Q: What surface of the target does the binder cover?

A: The target is an ABM domain-containing protein from the Terrabacteria group. The binder, a 75-residue minibinder, lies across a largely hydrophobic face of its beta strands. All structures and outcomes here are computed, with each change judged from a predicted interface rather than measured.

Q: These are the starting sequences.

Target: MLHVRFQRVRPDKVERLRAWMTELAGRADEVRETFAQEGVHAEKAWLIHTADGVVLAYALIVDDIDAAFAAHRASTLPIDHEHAAVMQEIDGGPLDVEQIWEMLAKE

Binder: SVTTFAFRKEDEGMYNVARQIIEFAGDAAVRRLRREGLEEEAEEAARRYRELVSRLEEQRRSAGDDDVVRAVIVD

This is the structural model for those sequences.
């Protein structure tokens, strides 16, 4: 399934987030290990520069998003603890996003 | 599934990400279908996701300066 999330990024923490993403790119084996635990098949992320601030968007191709969140919370992998700490550090609050329509093309 | 979000036309960053999310989802769908040996279905999925991008671009081009552009994402 596709899962998409948005959150604001604190303006003074954007470079912290960029540095973390660069570090993740150098730790691919650890990323693959946590993806396997979470049932994540792919992830892509963007920084969106808007008139009202910077937004982090990310998309996951995942088997079950609730199971993935549970696995992340239960993880003993250092990379997952580091990731959680970075996400908390950079968090600028929720983005008001409204889903107004959904239809499954195959079901 | 289809997810819709709205943004002002002048928010180029939001449009670019909405388009890239559609492309990401389409690429994932095509890869899955090819792994299952369903090549004709994979080609149809690729065409459908390209059409979604085209509809998003049409909405952006036809919107006025203060209009809201809606992105539709299909799973």
């Amino acid at each position: 399934m596709l899962h998409v999330r948005f959150q604001r990024v604190r303006p003074d923490k954007v470079e912290r987030l960029r540095a973390w993403m660069t570090e993740l790119a150098g730790r691919a084996d650890e990323v693959r290990e946590t993806f396997a635990q979470e049932g994540v098949h792919a992830e892509k992320a963007w920084l969106i520069h808007t008139a009202d601030g910077v937004v982090l968007a990310y998309a996951l191709i995942v088997d079950d998003i609730d199971a993935a969140f549970a696995a992340h919370r239960a993880s003993t992998l250092p990379i997952d603890h580091e990731h959680a700490a970075v996400m908390q550090e950079i968090d600028g609050g929720p983005l008001d996003v409204e889903q107004i329509w959904e239809m499954l093309a195959k079901e | 599934s289809v997810t819709t979000f709205a943004f002002r036309k002048e928010d180029e960053g939001m449009y670019n990400v909405a388009r890239q999310i559609i492309e990401f989802a389409g690429d994932a769908a095509v890869r899955r279908l090819r792994r299952e040996g369903l090549e004709e279905e994979a080609e149809e999925a690729a065409r459908r996701y390209r059409e979604l991008v085209s509809r998003l671009e049409e909405q952006r081009r036809s919107a006025g300066d203060d209009d809201v552009v809606r992105a539709v994402i299909v799973d």

Tell me plainly whether S1Q/F24L helps or harms predicted binding.

A: It is predicted to harm it. Binder Ser1, on the first strand, rests against target Glu102 and Leu104. Phe24, on the first helix, spans target Leu2, Ala42, Glu43, Lys44, Ala59 and Ile61. The mutant has no reliable placement. Leucine may cover that broad patch less well than a ring, though either change could be responsible.

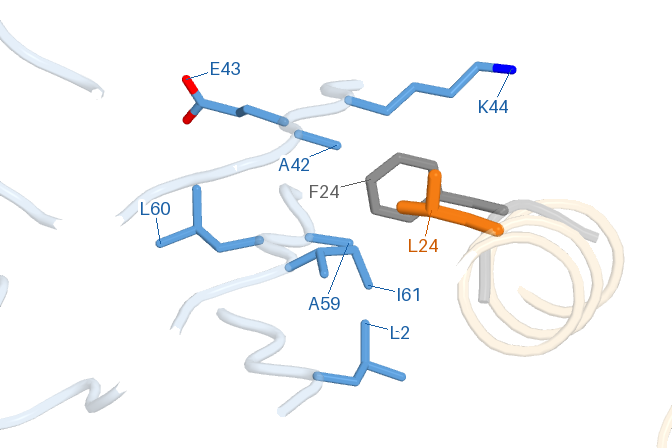
F24L near target Leu2, Ala42, Lys44 and Ile61, with the old side chain gray, the new one orange and target residues blue. In every panel, a dashed line is a polar contact in that particular model; the discussion ignores those that don't recur across predictions.

Q: Is S1R/I21S expected to strengthen binding?

A: No, it is predicted to weaken it. Binder Ile21, in the first helix, sits against target Val4 and Trp46, and a small polar serine would leave them less covered. Arginine also adds bulk and charge at the binder's tip. The mutant's pose is uncertain, and the two effects can't be separated.

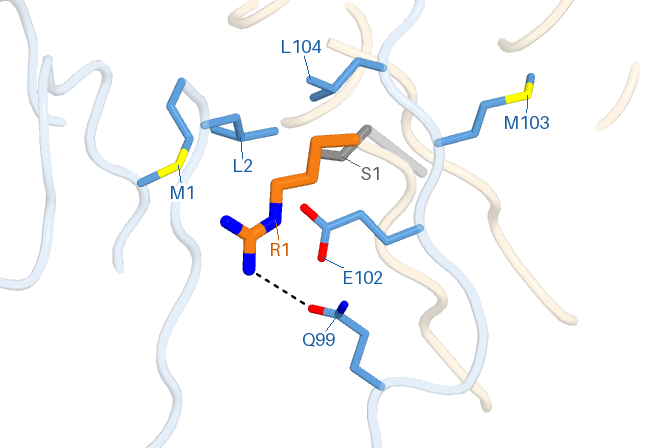
S1R beside target Glu102, Met103 and Leu104.

Q: Describe how M14K/R60Y binds compared with the working design.

A: It is predicted to bind about as well, though without a trustworthy pose. Binder Met14, early in the first helix, touches target Ile48 and Thr50, while Arg60 in the second helix has no lasting contact. Lysine's long carbon chain might partly stand in for methionine. The starting sequence remains the working design.

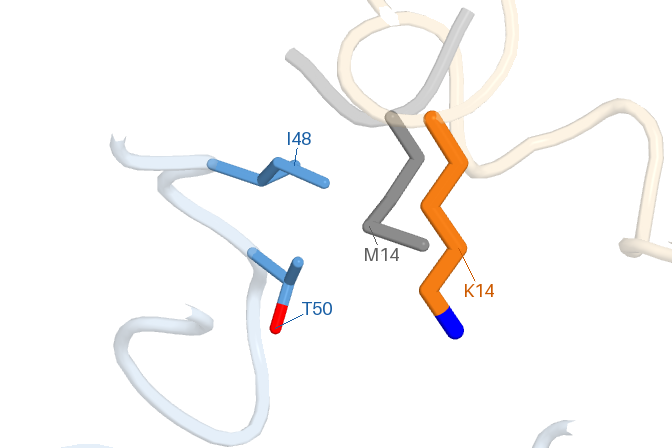
M14K next to target Ile48 and Thr50.

Q: Does F5W/A28G help or harm?

A: It harms predicted binding. Binder Phe5, on the first strand, meets target Phe6, and helical Ala28 meets target Ile61. Tryptophan may be too bulky, while glycine removes a contacting methyl group and tends to loosen helices. Both are only inferences, since the mutant can't be placed with confidence.

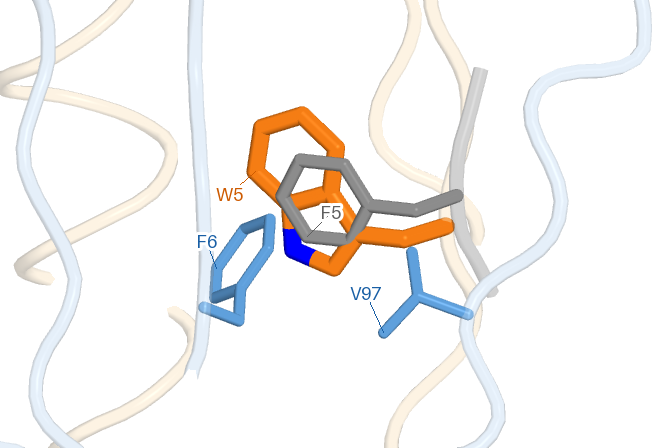
F5W near target Phe6 and Val97.

Q: Is T4I/V17Y predicted to strengthen binding?

A: No, weaker binding is expected. Binder Thr4 lies against target Ile100, and Val17 in the first helix fits against target Trp46 and Ile48. No dependable pose emerges. Tyrosine could crowd a space suited to valine, but its effect isn't isolated.

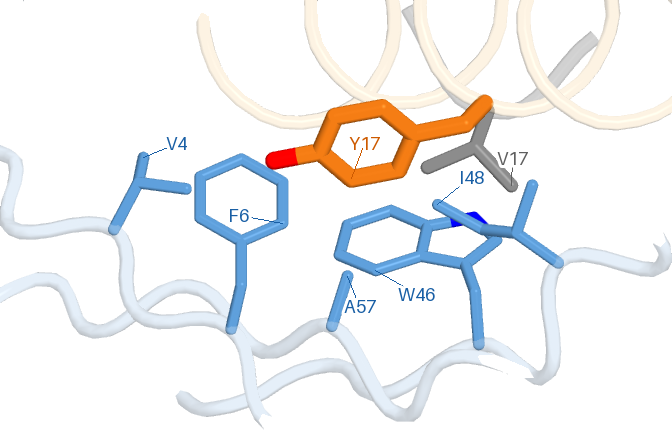
V17Y among target Val4, Phe6, Trp46 and Ile48.

Q: How does A25M/D75E compare with the working design?

A: It is modelled as binding more weakly, in an uncertain position. Binder Ala25, in the first helix, touches target Leu2. Asp75, ending the second strand, touches target Met1 and Leu2 and hydrogen-bonds to the Leu2 backbone. Both replacements are longer and may fit poorly around that one leucine.

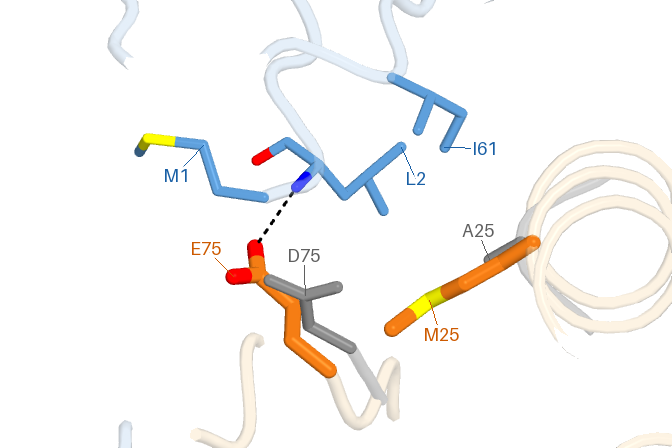
D75E and A25M around target Met1, Leu2 and Ile61.

Q: Tell me plainly whether V2H/D75L helps or harms.

A: Neither, really, in the prediction. Binder Val2 leans on target Trp101 and shares a backbone hydrogen bond with target Met103, whereas His2 only grazes Met103. Leu75 still touches target Met1 and Leu2 but lacks the aspartate's hydrogen bond. These bonds therefore seem dispensable, unless something offsets their loss. Neither change is kept.

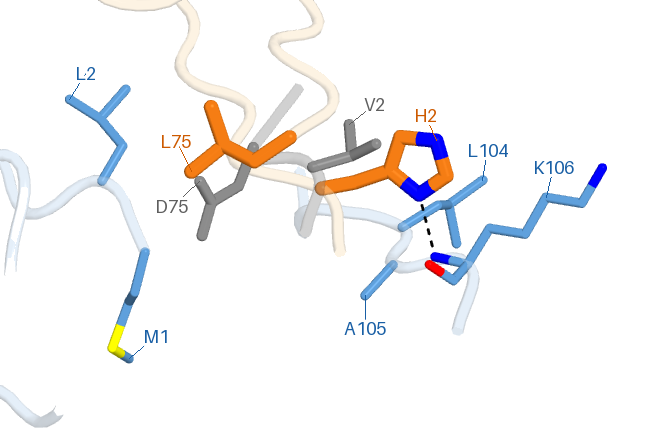
V2H and D75L near target Met1, Leu2 and Leu104, with the old binder overlaid on the new pose.

Q: Is T3V expected to strengthen binding?

A: No, it is predicted to be neutral, although the mutant's placement is doubtful. Binder Thr3, on the first strand, only brushes target Gln99 and Trp101. Valine swaps a hydroxyl for a methyl and keeps the branched shape that suits strands, so little difference seems reasonable. Threonine stays.

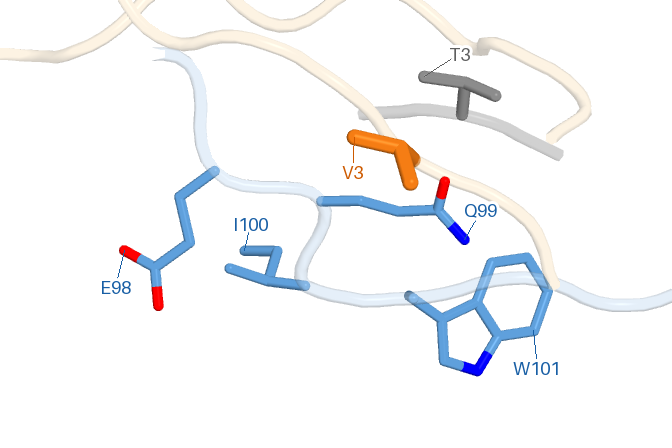
T3V near target Gln99 and Trp101, with the mutant overlaid on the earlier pose.

Q: Describe how M14E binds relative to the working design.

A: Its predicted binding is weaker, with no settled pose. Binder Met14 offers a nonpolar side chain to target Ile48 and Thr50. Glutamate is costly to shield from water, and it carries its charge closer to the backbone than lysine does, which may be why the lysine mutant fares better.

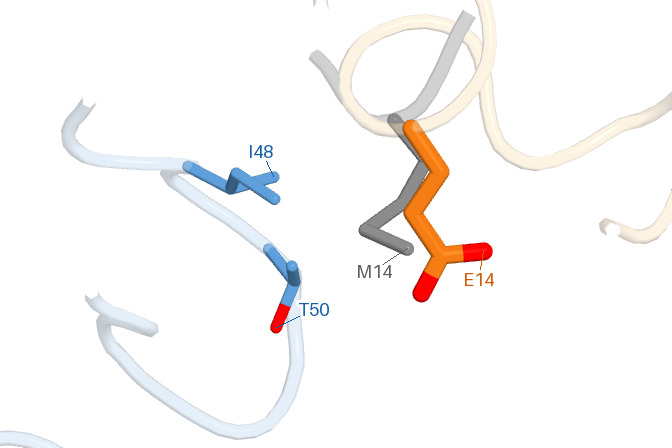
M14E beside target Ile48 and Thr50.

Q: Does T4V/F5I help or harm?

A: It helps predicted binding, and becomes the working design. On the binder's first strand, Ile5 keeps the contact Phe5 makes with target Phe6, while Val4 loses Thr4's steady contact with target Ile100. Binder Met14 now reaches target Phe6, and binder Val2 leaves target Trp101. The smaller isoleucine may let the helix settle closer, and both new residues favor strands, but the credit belongs to the pair.

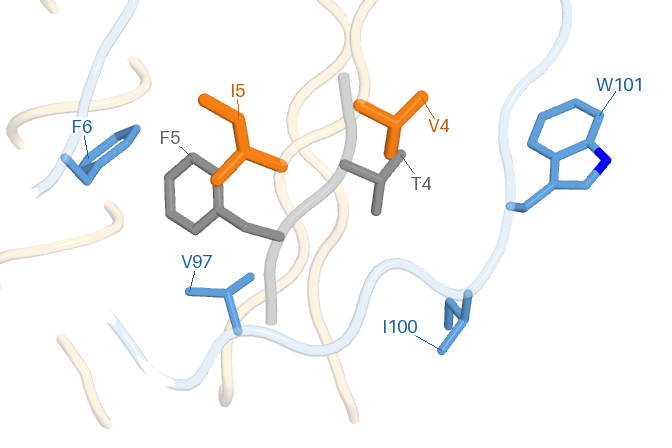
T4V and F5I near target Phe6, Ile100 and Trp101.

Q: Is G13F/I21M expected to strengthen binding?

A: No, it is predicted to weaken it greatly, and the pose becomes unreliable. In the binder's first helix, Gly13 just skims target Ile48, so a ring there may collide with the target. Methionine replaces the branched Ile21 against target Val4 and Trp46 with a more flexible chain. Either could account for the loss.

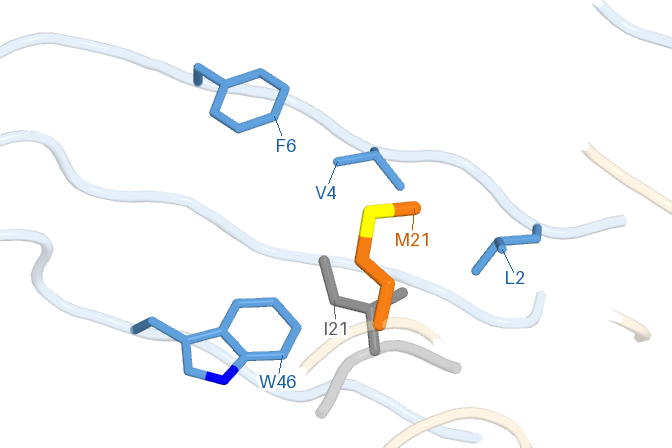
I21M among target Leu2, Val4, Phe6 and Trp46.

Q: How does M14F/V74T bind compared with the working design?

A: Its predicted binding is tighter, so both changes carry forward. Binder Met14 touches target Phe6 and Ile48. Phe14 keeps both and adds target Val55 and Leu95, suggesting that its ring fills this hydrophobic pocket more fully. Position 74, on the second strand, has no regular contact before or after. The contacts point to Phe14, though it isn't tested alone.

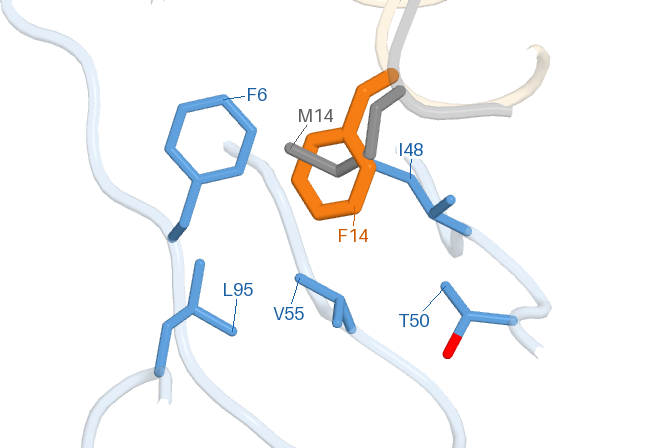
M14F among target Phe6, Ile48, Val55 and Leu95.

Q: Tell me plainly whether A6P/D11N helps or harms.

A: It is predicted to harm binding badly. Neither binder position, 6 in the first strand or 11 in the following loop, holds a contact before or after. Elsewhere, binder Thr3 loses target Val4 and binder Ile73 loses target Leu2. That suggests an indirect shift of the strands, perhaps from proline's constrained backbone or the loop's lost charge.

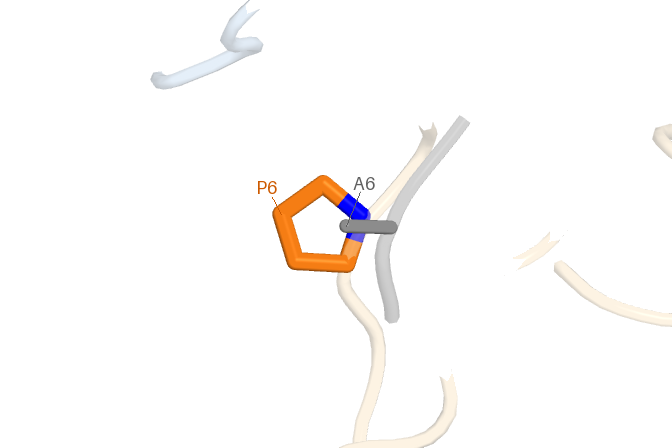
A6P, with the old binder overlaid on the new pose and no target residue close enough to draw.

Q: Is F24N predicted to strengthen binding?

A: No, much weaker binding is expected, with no credible pose. In the working design, binder Phe24 covers target Leu2, Ala42, Glu43, Lys44, Ala59, Leu60 and Ile61. Small, polar asparagine presumably can't replace that broad nonpolar surface. This single change shows the ring's importance and agrees with the earlier leucine mutant.

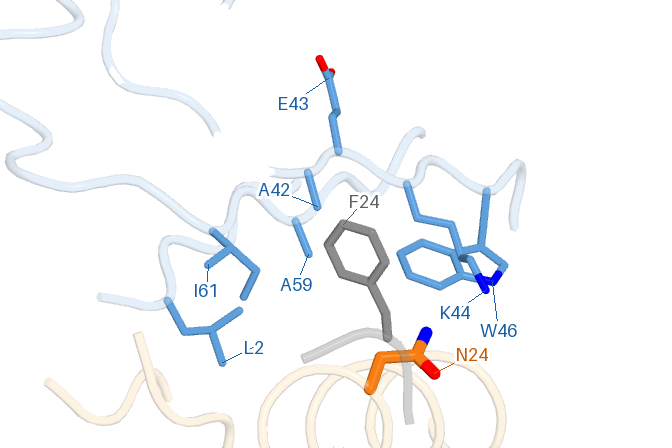
F24N facing target Leu2, Ala42, Lys44, Ala59 and Ile61.

Q: Describe how A6P alone compares with the working design.

A: It is modelled as binding about equally, and isn't kept. Binder position 6 has no persistent target contact as alanine or proline. The large loss with A6P/D11N therefore points to D11N, either alone or in combination with the proline.

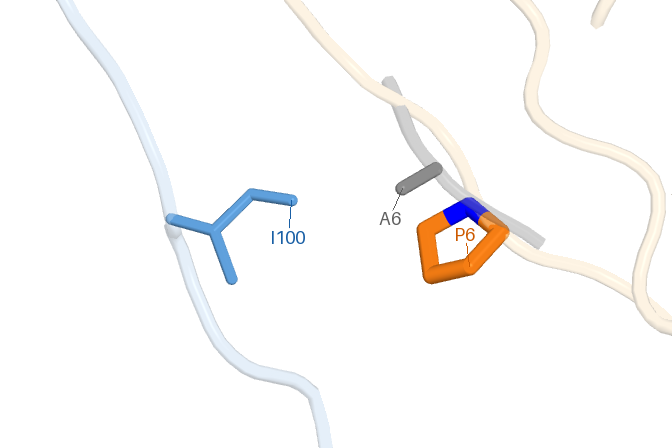
A6P near target Ile100.

Q: Does Q20E help or harm?

A: Neither, according to the prediction. Binder Gln20, in the first helix, lies against target Trp46 and hydrogen-bonds to it, and Glu20 does both too. They are similar in length, and each has an oxygen able to accept a bond from the tryptophan's ring NH. Glutamine stays.

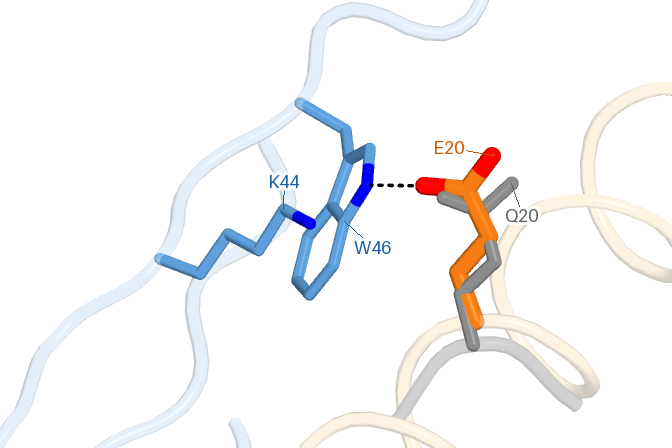
Q20E beside target Lys44 and Trp46.

Q: Is F14V/V17L expected to strengthen binding?

A: No, its predicted binding is far weaker, and its position is unresolved. Valine is likely too short to reach across target Phe6, Ile48, Val55 and Leu95 as binder Phe14 does. Leucine, larger than binder Val17, may crowd target Trp46 and Ile48. Both changes stay hydrophobic, so shape appears to matter, though their shares are unknown.

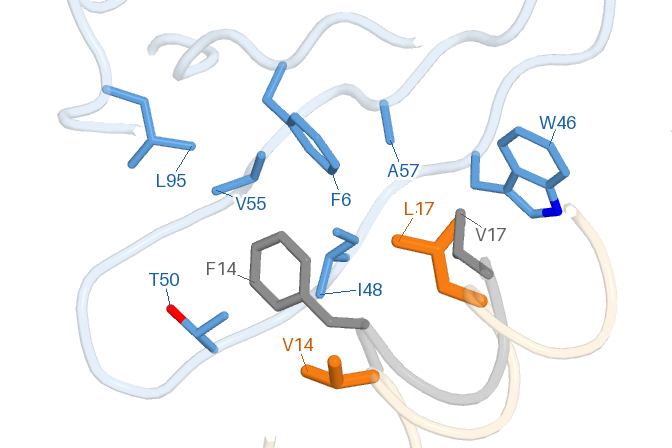
V17L and F14V among target Phe6, Trp46, Ile48, Val55 and Leu95.

Q: How does D66G bind relative to the working design?

A: Tighter binding is predicted, and the change is kept. Binder position 66 lies in a loop and has no steady target contact as either residue, so contacts don't explain the gain. Glycine might ease the turn into the second strand, but that is conjecture.

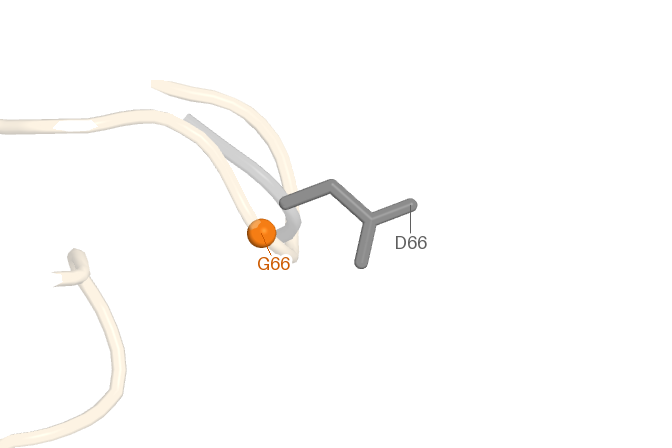
D66G, with no target residue close enough to draw.

Q: Which design is best overall?

A: The one carrying T4V/F5I/M14F/D66G/V74T. Its interface is confidently modelled, and its predicted binding is far better than the starting design's.

Final binder: SVTVIAFRKEDEGFYNVARQIIEFAGDAAVRRLRREGLEEEAEEAARRYRELVSRLEEQRRSAGDGDVVRAVITD

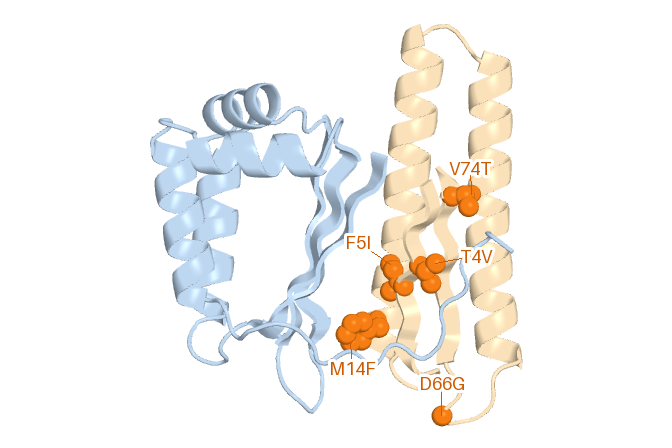
The whole final complex, with the target pale blue, the binder pale orange and side chains that differ from the start as orange spheres.

Q: What does this target want from a binder?

A: The predictions favor a closely fitted hydrophobic stripe along the first helix, with an aromatic ring near each end. Binder Phe24 covers the patch around target Leu2, Ala59 and Ile61, and Phe14 fills the pocket of target Phe6, Ile48, Val55 and Leu95. Between them, branched Val17 and Ile21 meet target Trp46, which also takes a hydrogen bond from glutamine or glutamate at binder position 20. Small Ala25 and Ala28 sit against target Leu2 and Ile61.

The binder's strands complete the interface, with Ile5 on target Phe6, Thr3 on target Leu2 and Val4, and Ile73 and Asp75 at target Leu2. Away from the target, glycine is favored at binder position 66, and Asp11 is best left alone.

The predictions argue against a small polar residue at binder position 24 or glutamate at 14. Less certainly, because the evidence comes from paired changes, they also discourage shrinking 14, replacing Ile21, or adding bulk at 13, 17 or 25.